The target is nicotinamide riboside kinase 1 from jawed vertebrates (Gnathostomata).

Target sequence: MRQIIIGIGGVTNGGKTTLANKVYEHIPNTFIISQDKYFKDESLVAVDSSGFKQYDVIDALDMDSMMLDIESWRKDPRSFLKIHELKNPPNFKDSTEVRDDVYILIIEGFLLFNYKPLNDLFDRRYYLQVPYEVCKKRRCTRVYVPPDPPGYFDGHVWPMYVKNRKEMEATVSALIYLDGTKMRDELFSIVHEEIMIEIQKLAGKTLEND

Starting binder sequence: MSREERRLVREMRRESRRRGLSRAQTEEVVGEAFRLLREFKGSASVLDSLGSYHREFLLPEWRRRR

A model of the two together, with the target as the first chain:
């Protein structure tokens, strides 16, 4: 079975989940793994000297569990999709030209490329960015449970984004930057076209590998 | 198997028998689910989805073949 692994990373509230869902809806044999499902229990999350819980770091995530789910998909994506079909029903448009033997994993999250075992798996790496004011506004309109404490965005969320981005950019190559202020259909069209090119490259190799 | 995996398999056996499968038929259907647990050992995502896959796909698929 042929496989493509796509990373959709970037700033919190930058549109990663929306973009991932649009790709999933339009390309068959696609599955999404979302990093925010792997947060450790709150009692295991460190607290800094200002009293802020340190969620925006690798140590706050159960990356071992995330990697096991990714490796399970890699081992047998067809059976993996079938097992998940009832909770993740297929929802794609018939205008997509995708081969039945090509499987796409979309991994979306805010700390994908900073974690080497995961970063090494990606065929394509997208990084969504928005300006500070856009990110702050989007975060203020989203409901969190528990709510952000006063000063959390400026005291933890944004500084950690800047720090994590800087560290990632020092060690990771082949990032494709996306302007997260663009319309959803525009971002989707860019990503969809590039994924279809990758699928066609695998189709050109089919006879050589069989 | 983990304690959670054993609980899931036990539930699958009970559901299969409740739907009228013989002991032999139950072990055949549950055996496929067990094979998937072994194939995807350690996957929390698979463990979370396998019960509904058994009820909605494996059990109906087996009945159609009979």
């Amino acid at each position: 079975m042929r496989q493509i692994i796509i990373g959709i990373g970037g700033v919190t509230n930058g549109g990663k989940t929306t973009l991932a869902n649009k790709v999933y809806e339009h390309i068959p044999n696609t599955f999404i793994i979302s990093q925010d499902k792997y947060f450790k229990d709150e009692s295991l999350v460190a607290v800094d000297s200002s009293g802020f819980k340190q969620y925006d770091v690798i140590d706050a995530l159960d990356m071992d569990s995330m990697m096991l789910d990714i490796e399970s998909w890699r081992k047998d994506p067809r059976s993996f999709l079938k097992i998940h079909e009832l909770k993740n029903p297929p929802n794609f448009k018939d205008s997509t030209e995708v081969r039945d033997d090509v499987y796409i994993l979309i991994i979306e999250g805010f700390l994908l490329f900073n974690y080497k075992p995961l970063n090494d798996l990606f065929d394509r790496r997208y990084y969504l960015q928005v300006p500070y004011e856009v990110c702050k506004k989007r975060r203020c309109t989203r409901v969190y449970v528990p709510p952000d404490p006063p000063g959390y965005f400026d005291g933890h969320v944004w500084p950690m984004y800047v720090k994590n981005r800087k560290e990632m950019e020092a060690t990771v190559s082949a990032l494709i930057y996306l302007d997260g202020t663009k319309m959803r259909d525009e971002l989707f069209s860019i990503v969809h076209e590039e994924i279809m090119i990758e699928i066609q490259k695998l189709a050109g190799k089919t006879l050589e590998n069989d | 198997m983990s304690r959670e995996e054993r609980r899931l398999v036990r539930e699958m056996r009970r559901e299969s028998r409740r739907r009228g499968l013989s002991r032999a038929q139950t072990e055949e259907v549950v055996g496929e689910a067990f094979r998937l647990l072994r194939e995807f050992k350690g996957s929390a995502s698979v463990l979370d989805s396998l019960g509904s896959y058994h009820r909605e796909f494996l059990l109906p698929e087996w009945r159609r073949r009979r």

All structures and binding effects here are computed predictions, so experiments might show something different.

## Mutant 1: Ser43

The binder mutation p.Ser43Asp is predicted to weaken binding greatly. In the parent sequence, Ser43 sits in the loop between helices 2 and 3 and forms a hydrogen bond with target Asp69. The mutant has no reliable modelled placement on the target. A small, neutral hydroxyl probably suits this site, whereas aspartate changes the shape and brings a negative charge up to another carboxylate. The starting design remains the parent sequence.

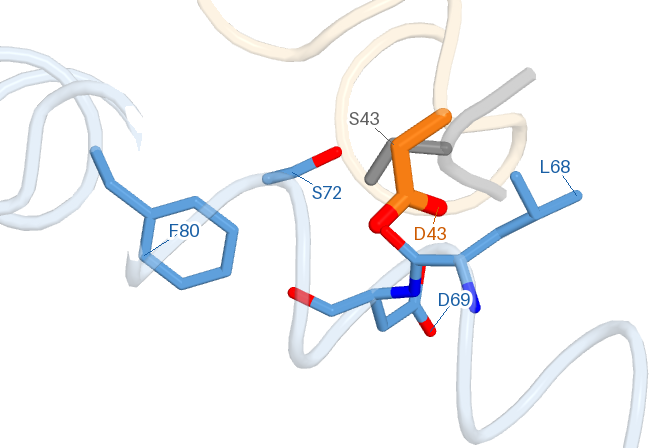
Close-up of p.Ser43Asp, with the old side chain in gray, the new one in orange, and target Leu68, Asp69, Ser72 and Phe80 in blue. These views use one predicted model apiece and draw its polar contacts as dashes; the description keeps to bonds found in a majority of the models.

## Mutant 2: Ser43 and Leu50

With p.Ser43Leu and p.Leu50Phe together, the binder ranks far lower. Leucine cannot replace the hydrogen bond from Ser43 to target Asp69, and phenylalanine adds a rigid ring on helix 3, where Leu50 only grazes target Ile83. The mutant complex is too uncertain to interpret, and the loss cannot be assigned to either mutation alone. Neither is kept.

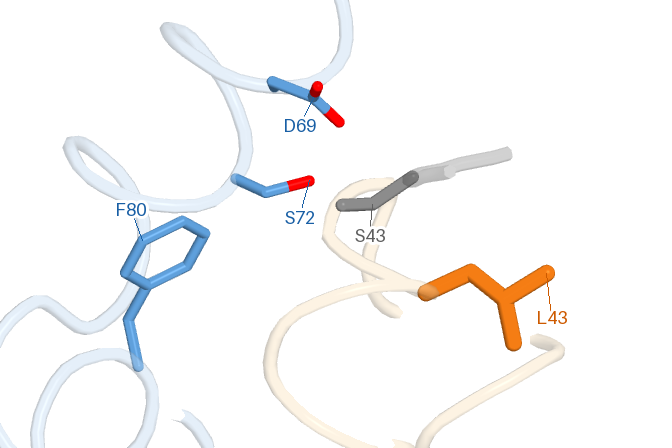
The p.Ser43Leu mutation beside target Asp69, Ser72 and Phe80.

## Mutant 3: Leu50 and Phe57

The combination of p.Leu50Met and p.Phe57Val, both in binder helix 3, is predicted to strengthen binding. Met50 rests against target Ile83, which leucine hardly reaches. Binder position 57 has no consistent target contact with either side chain, and binder Ser49 loses its contact with target His84.

The longer, flexible methionine plausibly improves hydrophobic packing around target Ile83, although the paired change leaves the credit undivided. Both mutations enter the parent sequence.

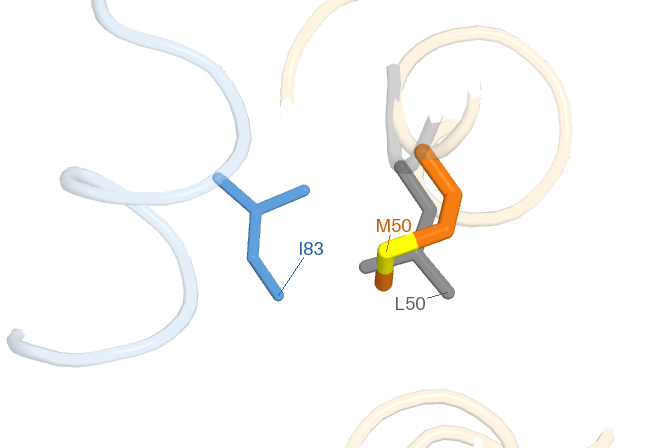
The p.Leu50Met mutation with target Ile83.

## Mutant 4: Val46

Predicted binding is much weaker with p.Val46Phe. Val46, early in binder helix 3, nestles against target Phe80 and Ile83, and with phenylalanine there is no dependable bound arrangement. Both side chains are hydrophobic, so the likely issue is fit: a space that matches valine may not take an aromatic ring. Val46 stays.

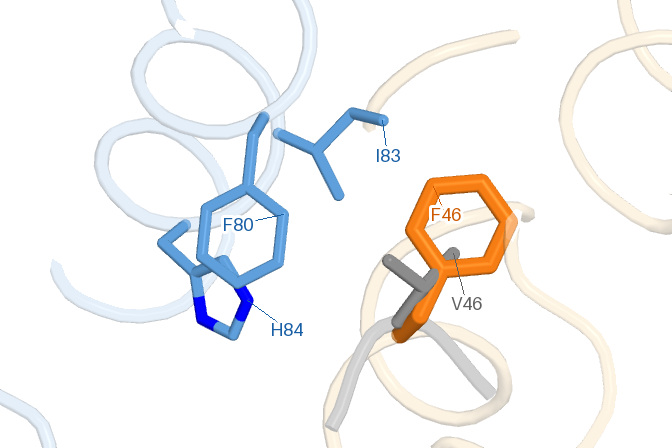
Target Phe80, Ile83 and His84 around the binder's p.Val46Phe mutation.

## Mutant 5: Ser49

The p.Ser49Ala mutant is expected to be a much weaker binder than the parent sequence. Ser49 lies in binder helix 3 against target Ile83, while the alanine version cannot be placed on the target with confidence. Alanine removes only a hydroxyl and generally suits helices, and the contacts do not explain so large a drop. The mutation is not carried forward.

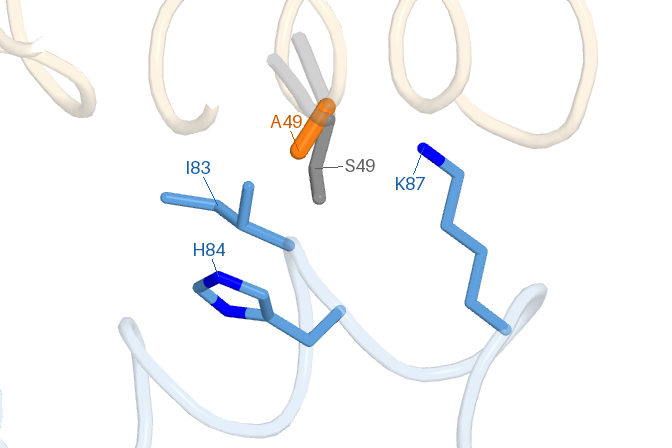
The p.Ser49Ala mutation with target Ile83, His84 and Lys87.

## Mutant 6: Ser43

With p.Ser43Arg, the modelled interaction gets far weaker. Arginine could in principle trade the serine's hydrogen bond to target Asp69 for a salt bridge, but no trustworthy complex emerges. Since both charges fare badly at this loop position, the compact size and hydrogen-bond geometry of serine seem to matter more than charge complementarity. The parent sequence is unchanged.

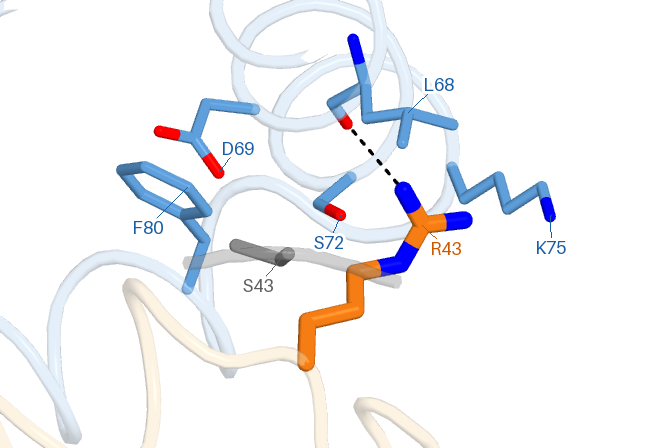
The p.Ser43Arg mutation among target Leu68, Asp69, Ser72, Lys75 and Phe80.

## Mutant 7: Glu39 and Ser43

Pairing p.Glu39Gln with p.Ser43Thr is predicted to weaken binding sharply. Glu39, in binder helix 2, lies against target Lys75 and Asp76 and has a backbone hydrogen bond with that lysine. Glutamine would remove the like-charge pairing with target Asp76, and threonine retains a hydroxyl that might reach target Asp69.

Conservative as both mutations look, the mutant's binding mode is unresolved. Threonine's extra methyl may crowd the loop, but its effect cannot be separated from that of Gln39. Both are dropped.

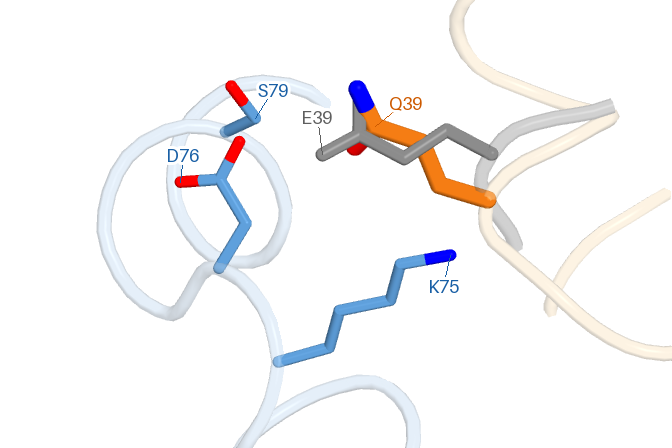
The p.Glu39Gln mutation near target Lys75, Asp76 and Ser79.

## Mutant 8: Met50

The binder carrying p.Met50Val ranks far below the parent sequence. Met50 reaches from helix 3 to target Ile83, and the valine mutant yields no credible contacts to compare. Valine is shorter and branches at its beta carbon, so it may both fit that surface poorly and make the helix less stable. Met50 is retained.

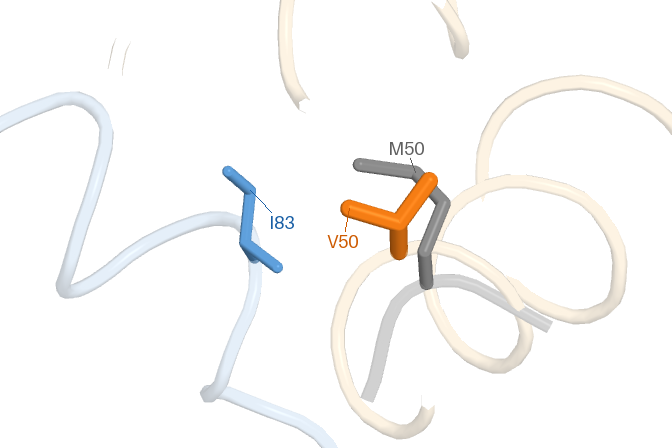
Target Ile83 and the binder's p.Met50Val mutation.

## Mutant 9: Val46

Introducing p.Val46Ala makes predicted binding much weaker. Alanine lacks the branched side chain that binder Val46 sets against target Phe80 and Ile83, and the binder's position becomes uncertain. Taken with the phenylalanine result, this suggests a site that needs filling but has little spare room. The parent sequence keeps valine.

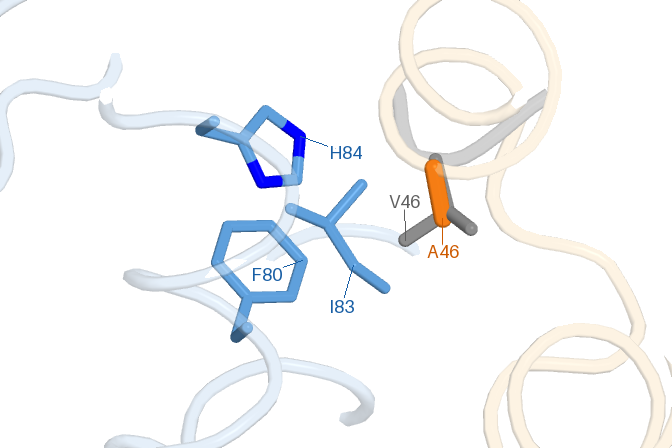
The p.Val46Ala mutation beside target Phe80, Ile83 and His84.

## Mutant 10: His54

The p.His54Phe mutant is expected to be a much stronger binder. Neither histidine nor phenylalanine at this helix 3 position touches the target consistently. The new contact appears about a turn along the helix, where binder Val57 now meets target Glu85.

Direct contacts therefore do not account for the size of the gain. One possibility is that the more hydrophobic ring improves packing within the binder and adjusts how helix 3 is presented. Phe54 joins Met50 and Val57 in the parent sequence.

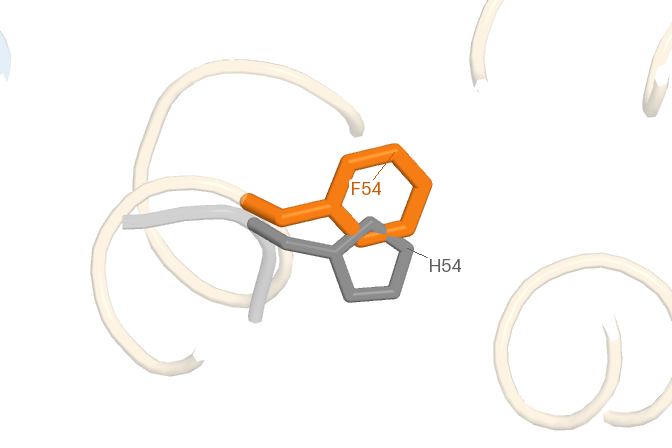
The p.His54Phe mutation, with no target residue near enough to be drawn.

## Mutant 11: Phe40 and Val46

When p.Phe40Lys accompanies p.Val46Phe, the modelled interaction gets much weaker. Phe40, in the binder loop, spreads its ring across target Ser72, Asp76, Ser79, Phe80 and Ile83, sharing the Phe80 and Ile83 surface with binder Val46. No convincing complex is obtained for the mutant.

A charged lysine seems a poor substitute for that ring. However, p.Val46Phe alone already causes a large predicted loss in mutant 4, so the cost of Lys40 is unknown. Neither mutation is adopted.

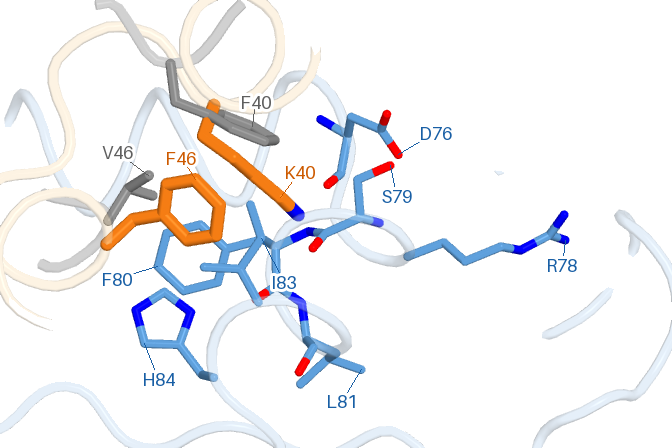
The p.Phe40Lys and p.Val46Phe mutations with target residues including Asp76, Ser79, Phe80, Ile83 and His84.

## Mutant 12: Met50

Predicted binding is far weaker for p.Met50Ile. The contact between binder Met50 and target Ile83 gives way to an ill-defined interface. Isoleucine is close to methionine in volume, so hydrophobic bulk alone appears insufficient. Like valine it is beta-branched, which supports the inference that this position benefits from a long, unbranched side chain. Methionine stays.

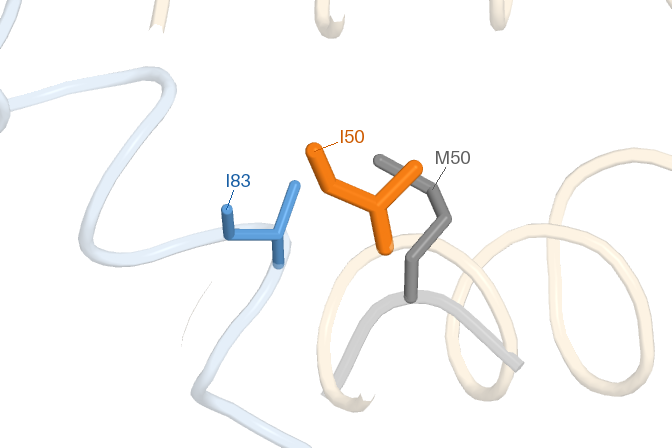
The p.Met50Ile mutation next to target Ile83.

## Mutant 13: Ser43

The p.Ser43Gln mutant ranks much lower than the parent sequence. Glutamine is neutral and can donate a hydrogen bond, as binder Ser43 does to target Asp69, yet the mutant has no well-determined position on the target. Its amide probably sits too far from the backbone to reproduce the serine's geometry, in line with the other, larger replacements here. Ser43 is kept.

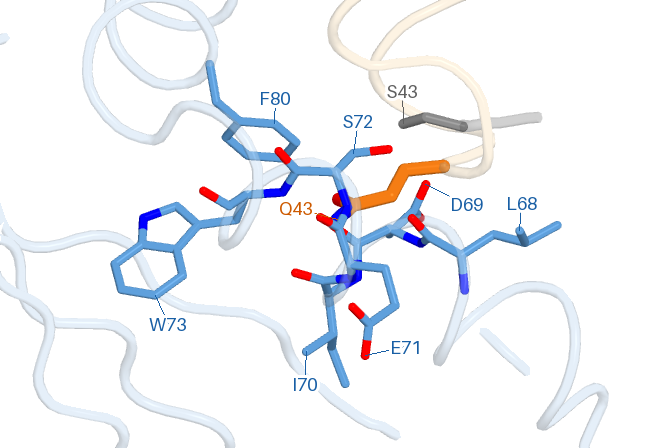
The p.Ser43Gln mutation with target residues including Leu68, Asp69, Ser72 and Phe80.

## Mutant 14: Tyr53

The mutation p.Tyr53Met is predicted to weaken binding substantially. Tyr53, on binder helix 3, leans against target Lys82 and Ile83, and with methionine the bound arrangement is unreliable. A broad, flat ring may cover the aliphatic parts of those side chains in a way that a narrow, flexible chain cannot. Tyrosine remains in the parent sequence.

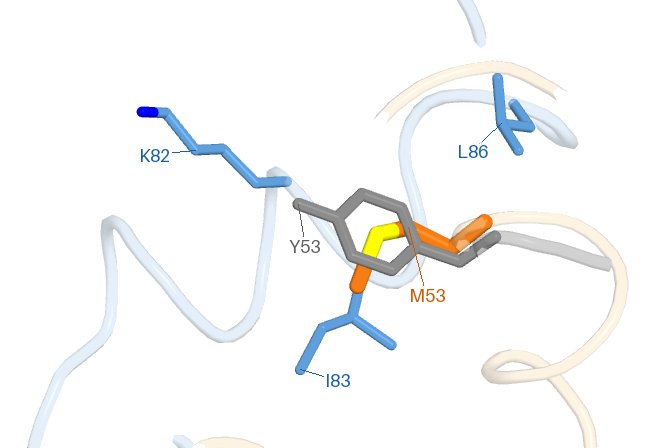
Target Lys82, Ile83 and Leu86 around the binder's p.Tyr53Met mutation.

## Mutant 15: Gly42

With p.Gly42Pro, the design is expected to be a far weaker binder. Gly42 in the binder loop only brushes target Leu68, yet the proline mutant cannot be positioned with any certainty. The cause may lie in the backbone: glycine allows angles that proline forbids, and a reshaped loop could displace binder Phe40 and Ser43. Glycine is retained.

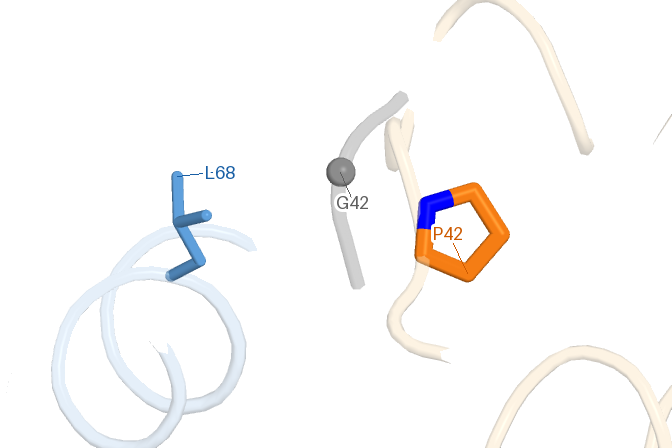
The p.Gly42Pro mutation near target Leu68.

## Mutant 16: Ser49

Made in the current parent sequence, p.Ser49Ala is predicted to strengthen binding. Here binder Ser49 lies against both target Ile83 and His84, and Ala49 preserves those contacts. Alanine's nonpolar methyl and preference for helices may suit this snug position.

That advantage depends on context, because the same mutation ranks far lower in mutant 5. The two backgrounds differ only by p.His54Phe, so Phe54 may seat helix 3 in a way that accommodates alanine, though the contacts do not establish a mechanism. Ala49 is carried forward.

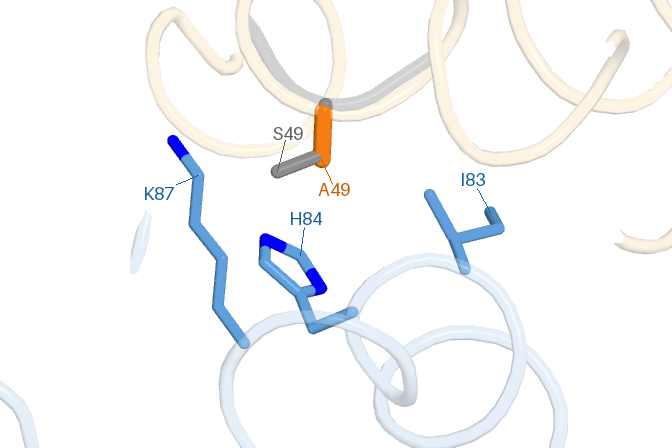
Target Ile83, His84 and Lys87 beside the binder's p.Ser49Ala mutation.

## The resulting design

Mutant 16 is the best overall, combining p.Ser49Ala, p.Leu50Met, p.His54Phe and p.Phe57Val. It ranks far higher than the starting design, and its interface is predicted with confidence.

Final binder sequence: MSREERRLVREMRRESRRRGLSRAQTEEVVGEAFRLLREFKGSASVLDAMGSYFREVLLPEWRRRR

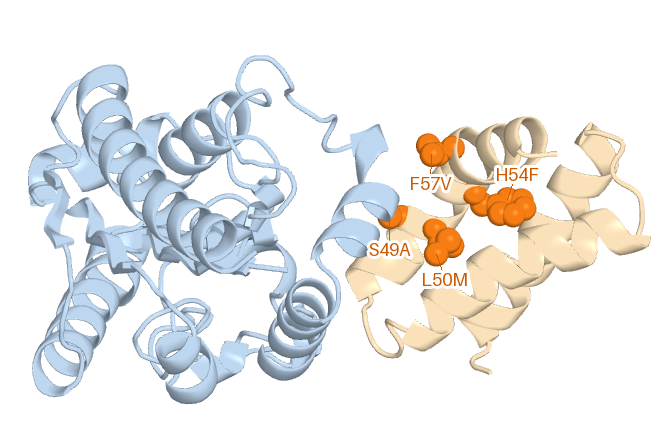
The whole final complex, with the target in pale blue, the binder in pale orange, and side chains that differ from the start as orange spheres.

## What this target wants from a binder

The predictions favor close hydrophobic coverage of target Phe80 and Ile83. Binder Phe40 and Val46 touch both, while Leu36, Ala49, Met50 and Tyr53 gather around the isoleucine. The preferred binder side chains are a medium-sized valine at 46, a long, unbranched methionine at 50 and an aromatic ring at 53. Phenylalanine is favored at 54 despite having no steady target contact, and alanine at 49 is favored only in the background containing it.

At target Asp69, the predictions favor a small hydroxyl from binder Ser43, with glycine before it and backbone hydrogen bonds involving binder Ala44 and Ser45. Ser45 also hydrogen-bonds to target His84. Farther along helix 3, binder Glu56 meets target Leu86, binder Val57 meets target Glu85 and Leu86, and binder Glu61 forms a salt bridge with target Lys82, though no mutant isolates these contacts.

The changes to avoid in the binder, according to the predictions, are larger or charged residues at 43, proline at 42, a much larger or smaller side chain at 46, beta-branching at 50, and trading the ring at 53 for methionine.